# Substitutions in a nanobody against a DjlA N-terminal domain-containing protein

The target was the co-chaperone DjlA N-terminal domain-containing protein from Lachnospiraceae.

Target sequence: MLKDDYIMRMINEMIHAVLVLLLGKDSENGEKLELPEVTEDNTFQKLIAMAGEGQINEAENMLWDLLEDNEIKYFQMALLFYDYLNDLDDDVLEQGDFSREEIADGLARVMKLYGYEDMARTFLI

Starting nanobody, numbered sequentially along the chain: QVQLQESGGGLVQAGGSLRLSCAASGSIDRIFLMDWDRQAPGKQRELVATIRGNGYTDYADSVKGRFTISRDNAKNTVYLQMNSLKPEDTAVYYCNALLSANGGGPRDYWGQGTQVTVSS

Structure prediction before any mutation:
Amino acid sequence: MLKDDYIMRMINEMIHAVLVLLLGKDSENGEKLELPEVTEDNTFQKLIAMAGEGQINEAENMLWDLLEDNEIKYFQMALLFYDYLNDLDDDVLEQGDFSREEIADGLARVMKLYGYEDMARTFLI
Amino acid sequence: QVQLQESGGGLVQAGGSLRLSCAASGSIDRIFLMDWDRQAPGKQRELVATIRGNGYTDYADSVKGRFTISRDNAKNTVYLQMNSLKPEDTAVYYCNALLSANGGGPRDYWGQGTQVTVSS
Repeated sequence: MLKDDYIMRMINEMIHAVLVLLLGKDSENGEKLELPEVTEDNTFQKLIAMAGEGQINEAENMLWDLLEDNEIKYFQMALLFYDYLNDLDDDVLEQGDFSREEIADGLARVMKLYGYEDMARTFLI
Repeated sequence: QVQLQESGGGLVQAGGSLRLSCAASGSIDRIFLMDWDRQAPGKQRELVATIRGNGYTDYADSVKGRFTISRDNAKNTVYLQMNSLKPEDTAVYYCNALLSANGGGPRDYWGQGTQVTVSS
């Protein structure tokens, strides 16, 4: 429980920090950033539906198939995908054969792919 | 089972050249990026060069203009051409790949390392 709360907060802080950097905003801590271009995208909604129904590894694989180049939209989509996974209940993750450590790992790998490995290292692993 | 195998290390005189290779084997679906890192005794491992799936390359400042990373996608192999070698380049060089295999998600893989020794 306490370890999971720490990991969940660390993931949330990392995603927020990166999104603030990418958007160039002077947003304050704790304010949830909204990205309607991504959140209203049909593909993103499909990924979220798959993950919410427990097909988490399948959704992650589908996401990673989209990450072929440096388009910022797909980086933002990946960040929001891992943010969604971070908000899932532990039992949903477990039923999907996934863990909070795998969320952190996946996020770190997205950061590495898009050139933010140094920032990911600051938050751990 | 994915494996990364480095080769091409050895002993070379300062000013010389070496070419490192790293071959990824197994049921590989997609390679997202491949890196060369190095670690000298008593020092932290450092990124030397990276090549991404889209062909983008980047280098540590200490090797720019001397080292070139390239790849052969058909062989799942990345190369590091090291020219104008200096004693400071002495290290164990490691290959790293971010890739997906066997229908699974992306994971990091590391090779065992290959020694490069540059003598005065």

All structures and binding effects described here were predicted by computation; none were measured.

## R30P, G103E and D108E

These substitutions, compared with the starting design, were predicted to reduce affinity greatly. Originally, the binder's R30 in CDR1 hydrogen-bonded to the backbone of target W64 and rested against E68. In CDR3, G103 had no consistent contact, while D108 formed salt bridges with target R109 and K112. Proline cannot donate a hydrogen bond and glutamate reaches farther than aspartate, but the candidate could not be placed reliably, leaving the cause open.

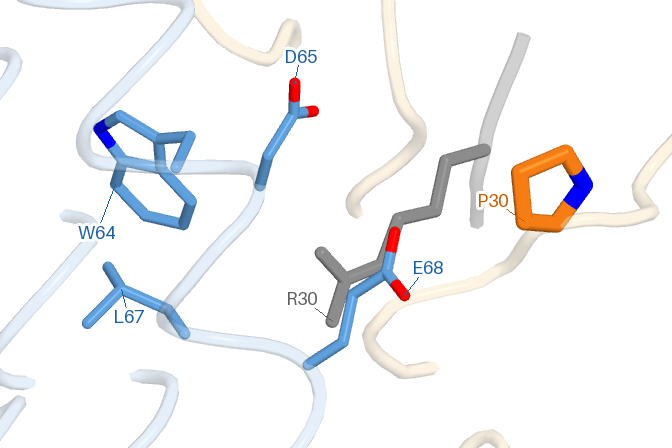
R30P near target W64, D65, L67 and E68, with the old side chain gray, the new one orange and target residues blue. The close-ups each come from a single predicted structure, whose polar contacts are dashed; the discussion ignores those that don't recur across predictions.

## F32V, G105S and R107Y

For this candidate, the predicted strength of binding shrank sharply. The binder's F32 in CDR1 had leaned on target W64, G105 had grazed N61, and R107 had sat near the similarly charged R109. Valine offers less surface to a tryptophan than phenylalanine does, although without a dependable model no single substitution could be blamed.

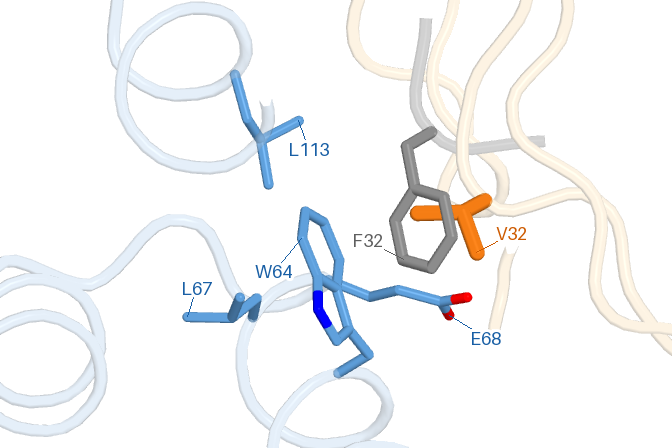
F32V with target W64, L67, E68 and L113.

## R30M, N54K and R107D

This candidate was expected to bind about as well as the starting design, which was retained. In CDR2, the binder's N54 had only brushed target E68, D69 and N70, whereas K54 formed a salt bridge with D69. D107 likewise replaced a like-charge pairing with a salt bridge to target R109. However, M30 lost the hydrogen bond to W64 and hardly reached E68, so gains and losses may have cancelled.

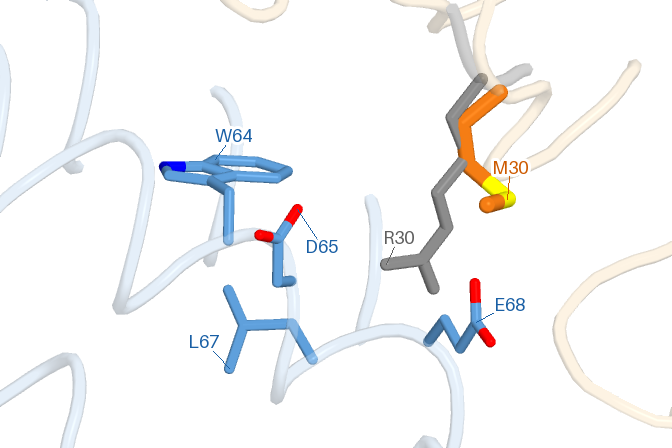
R30M with target W64, D65, L67 and E68.

## R30I, R52Y and L98F

Carrying these substitutions, the binder was predicted to attach far less firmly. Its R52 in CDR2 had hydrogen-bonded to target N70 and the L113 backbone, and L98 in CDR3 had nestled against W64 and R109. The new side chains lacked arginine's charge and reach at 30 and 52 and added bulk at 98, but the model was too uncertain to show what mattered.

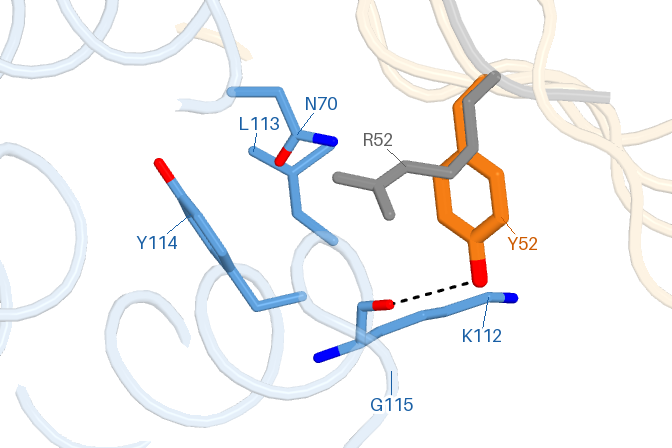
R52Y with target N70, K112, L113, Y114 and G115.

## R52F, L98F and D108Q

Compared with the starting design, this set was predicted to lower affinity steeply. No trustworthy complex emerged. In the binder, F52 could not supply arginine's side-chain hydrogen bonds, Q108 lacked the charge that had paired with target R109 and K112, and F98 again enlarged a residue beside W64. Any of these could have contributed.

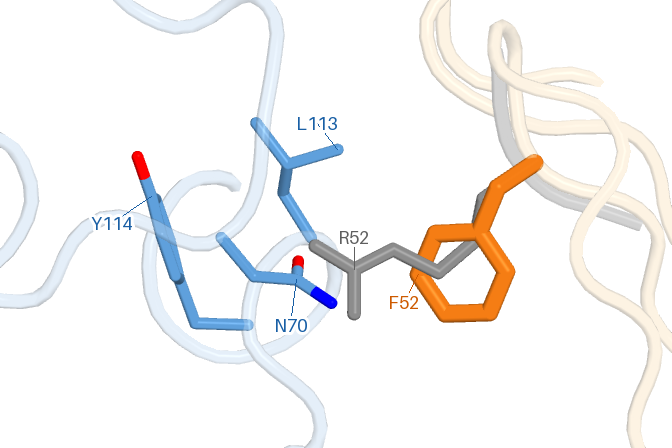
R52F, laid onto the earlier design's pose, with target N70, L113 and Y114.

## F32I, L33F and P106N

For this candidate, computed binding strength fell a long way. The binder's F32 and P106 had both contacted target W64, with the backbone at 106 also hydrogen-bonding to R109, while L33 in CDR1 had lain against K112 and L113. Reshaping these nonpolar contacts together may have spoiled the fit, though the candidate's position remained unresolved.

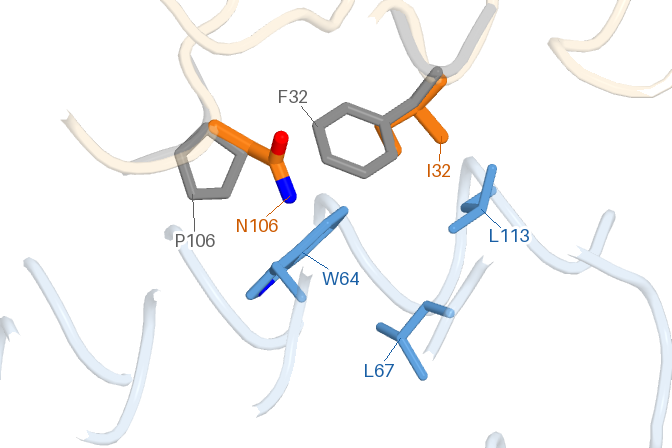
P106N and F32I, laid onto the earlier design's pose, with target W64, L67 and L113.

## R30M, P106Y and D108E

This candidate was expected to bind much less tightly than the starting design. Its contacts could not be modelled with confidence. Because R30M had been tolerated in another combination, suspicion fell more on the binder's large Y106, which replaced a proline against target W64, or on its longer E108, which might have misaligned the salt bridges.

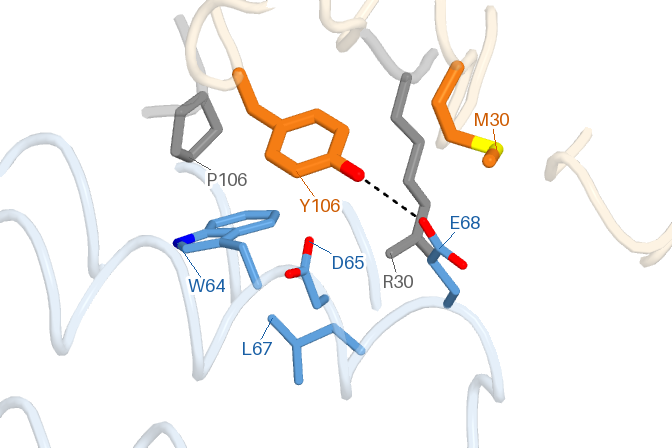
P106Y and R30M with target W64, D65, L67 and E68.

## R30Y, P106K and D108Y

With these substitutions, the binder was predicted to attach far more weakly. They removed its charges at 30 and 108 and introduced a lysine at a position that had contacted the positive target R109. A charge mismatch was plausible, but no reliable arrangement was found to support it.

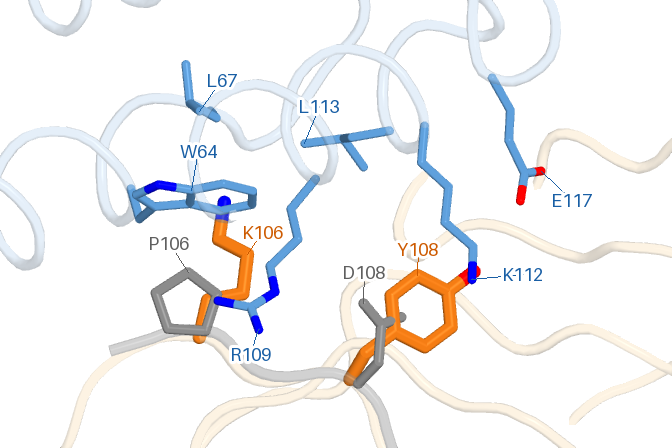
P106K and D108Y, laid onto the earlier design's pose, with target W64, L67, R109, K112, L113 and E117.

## G104D

G104D was predicted to preserve affinity at roughly the starting level. Neither glycine nor aspartate at this CDR3 position kept a lasting contact with the target, which probably explained the indifference to charge. The substitution was not carried forward.

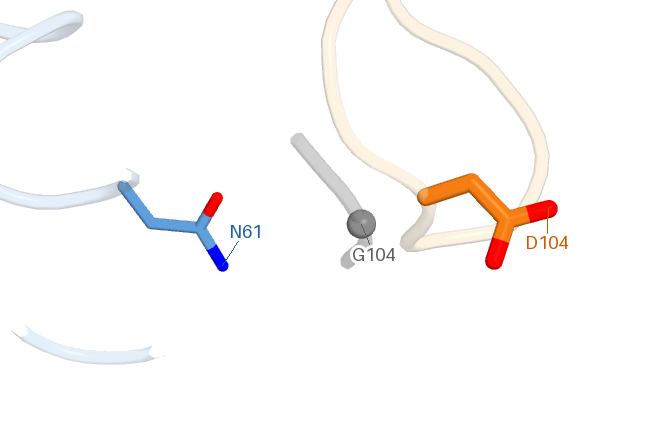
G104D with target N61.

## P106F

For the P106F candidate, the predicted strength of binding shrank. The binder's F106 still contacted target W64 and added N61, but its backbone hydrogen bond moved from R109 to N61, and the whole nanobody shifted. Binder F32 gained contacts with L67 and E68, and D35 a salt bridge with R109, while R30 lost its hold on W64 and E68, and L33 left K112. The large ring apparently fitted only by displacing useful contacts elsewhere.

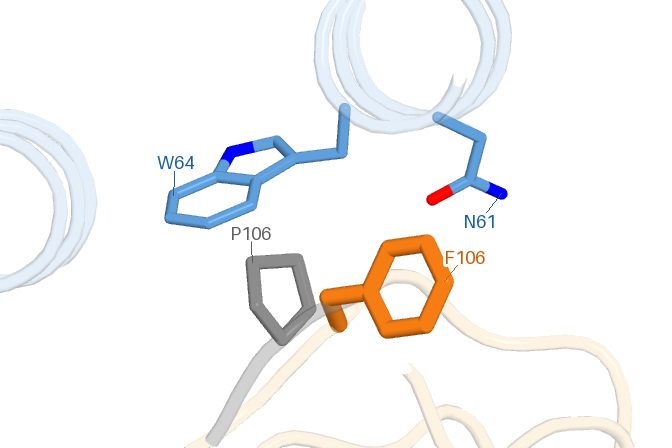
P106F with target N61 and W64.

## F32L

The F32L candidate was expected to bind less tightly than the starting design, still the best design so far. The binder's L32 kept the contact with target W64 and also reached E68, but nearby R30 lost its hydrogen bond to the W64 backbone. An aromatic ring may have suited the tryptophan better and helped to position CDR1.

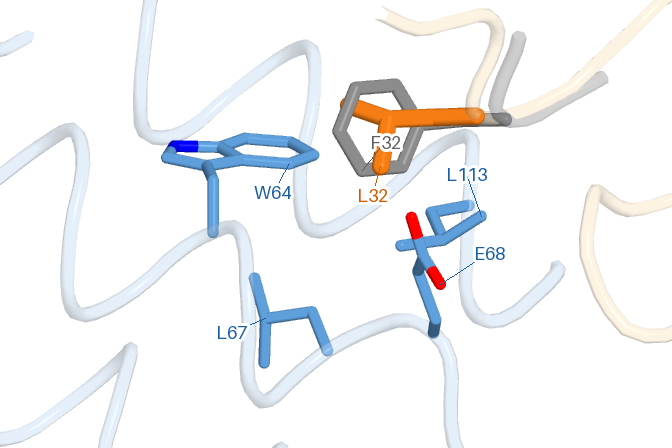
F32L with target W64, L67, E68 and L113.

## N54D, G105A and P106A

Carrying these substitutions, the binder was predicted to attach more firmly, and it became the best design so far. Where G105 had only skimmed target N61, A105 lay against E60 and W64 and hydrogen-bonded to N61 through its backbone. A106 stayed on W64 without the former bond to R109. Binder R52 gained contact with D69, while R30 lost its W64 bond and E68 contact.

Small methyl groups may have let CDR3 settle against the target helix, outweighing the new proximity of binder D54 to the equally negative target D69. The individual effects were not separated.

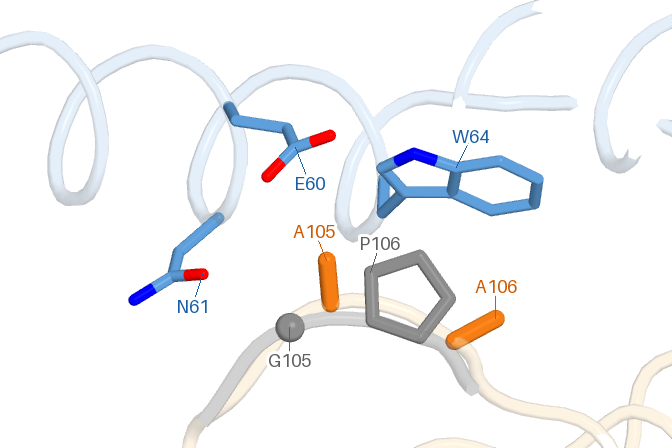
G105A and P106A with target E60, N61 and W64.

## A106Q

A106Q, compared with the new best design so far, was predicted to reduce affinity, so alanine stayed. The binder's Q106 still met target W64 and restored the backbone hydrogen bond to R109. Binder R30 exchanged a bond to the L67 backbone for one to D65 and gained a salt bridge with E68. R52 lost contact with D69, and D54 moved away from that charge. These largely favorable changes did not explain the decline, though together with P106F the result suggested a preference for a compact residue.

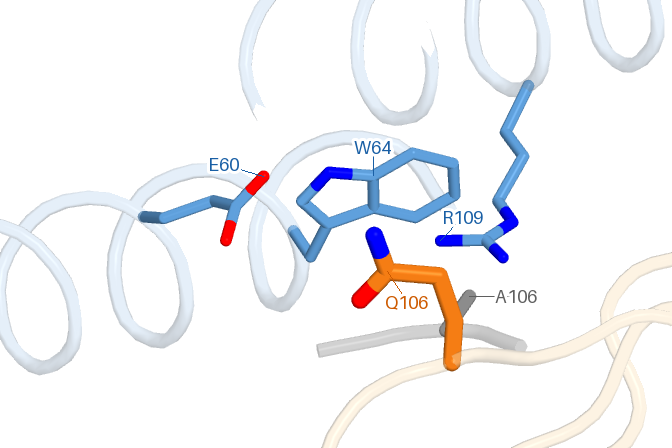
A106Q with target E60, W64 and R109.

## L33I, G103A and G104N

For this candidate, the predicted strength of binding grew, and all three substitutions were carried forward. The binder's I33 covered target K112 and L113 as leucine had. A103 lost glycine's backbone hydrogen bond to N61, and N104, like its predecessor, only brushed that residue. Binder R30 gained a bond to the D65 backbone, while R52 lost contact with D69 and N96 lost its bond to K112. The contacts offered no clear explanation; replacing the glycines may have steadied CDR3.

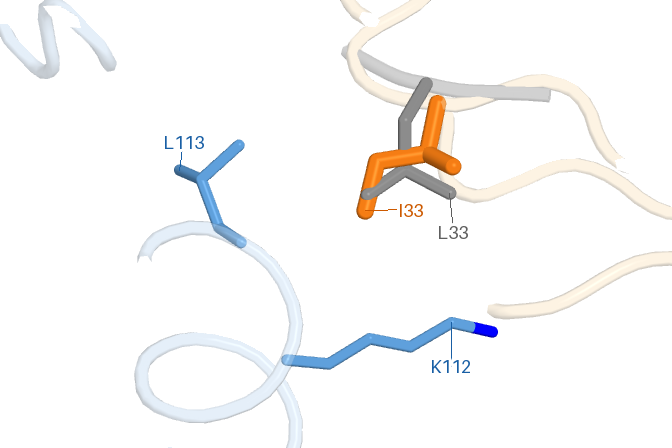
L33I with target K112 and L113.

## D54S

The D54S candidate was expected to bind more tightly than the best design so far, and the substitution was kept. The binder's D54 had pressed a negative charge against target D69. S54 instead hydrogen-bonded to D69 through both side chain and backbone, and rested against N70. Binder R52 regained contact with D69, and A103 formed a backbone bond to N61. The benefit probably came from exchanging repulsion for a small hydrogen-bond donor.

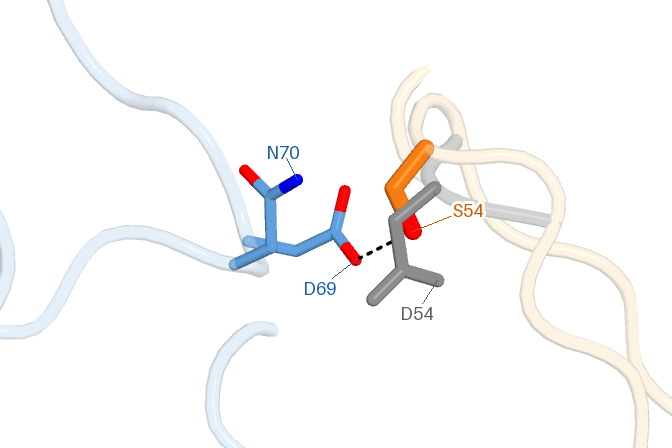
D54S with target D69 and N70.

## The final design

The best design overall carried L33I, N54S, G103A, G104N, G105A and P106A. Its interface was modelled with confidence, and it was predicted to bind far better than the start.

Final sequence: QVQLQESGGGLVQAGGSLRLSCAASGSIDRIFIMDWDRQAPGKQRELVATIRGSGYTDYADSVKGRFTISRDNAKNTVYLQMNSLKPEDTAVYYCNALLSANANAARDYWGQGTQVTVSS

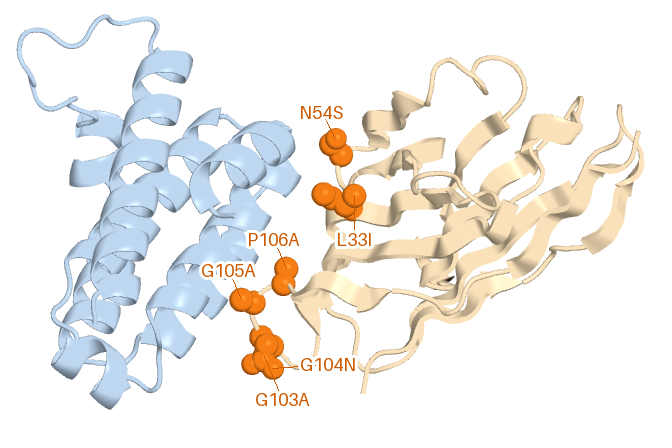
The final complex, with the target pale blue, the binder pale orange and side chains that differ from the start as orange spheres.

## What this target wants from a binder

The predictions favored nonpolar cover for target W64, supplied by binder F32, L98, A105 and A106. Phenylalanine outperformed leucine at 32, and small residues appeared to suit 105 and 106, with CDR3 backbone groups bonding to target N61. An aliphatic side chain at binder position 33 lay against target K112 and L113.

Around this core, the favored design matched the target's charges. Binder R30 paired with target E68 and bonded to the D65 and L67 backbones, while D108 paired with R109 and K112. Binder R52 contacted D69 and the K112 backbone, and position 54 preferred serine to aspartate beside D69.

The predictions argued against bulk at 106, a negative charge at 54 and loss of the ring at 32. Every candidate that altered R52, L98 or D108 fared far worse, but always alongside other substitutions, so retaining those residues was a sensible precaution rather than a demonstrated requirement.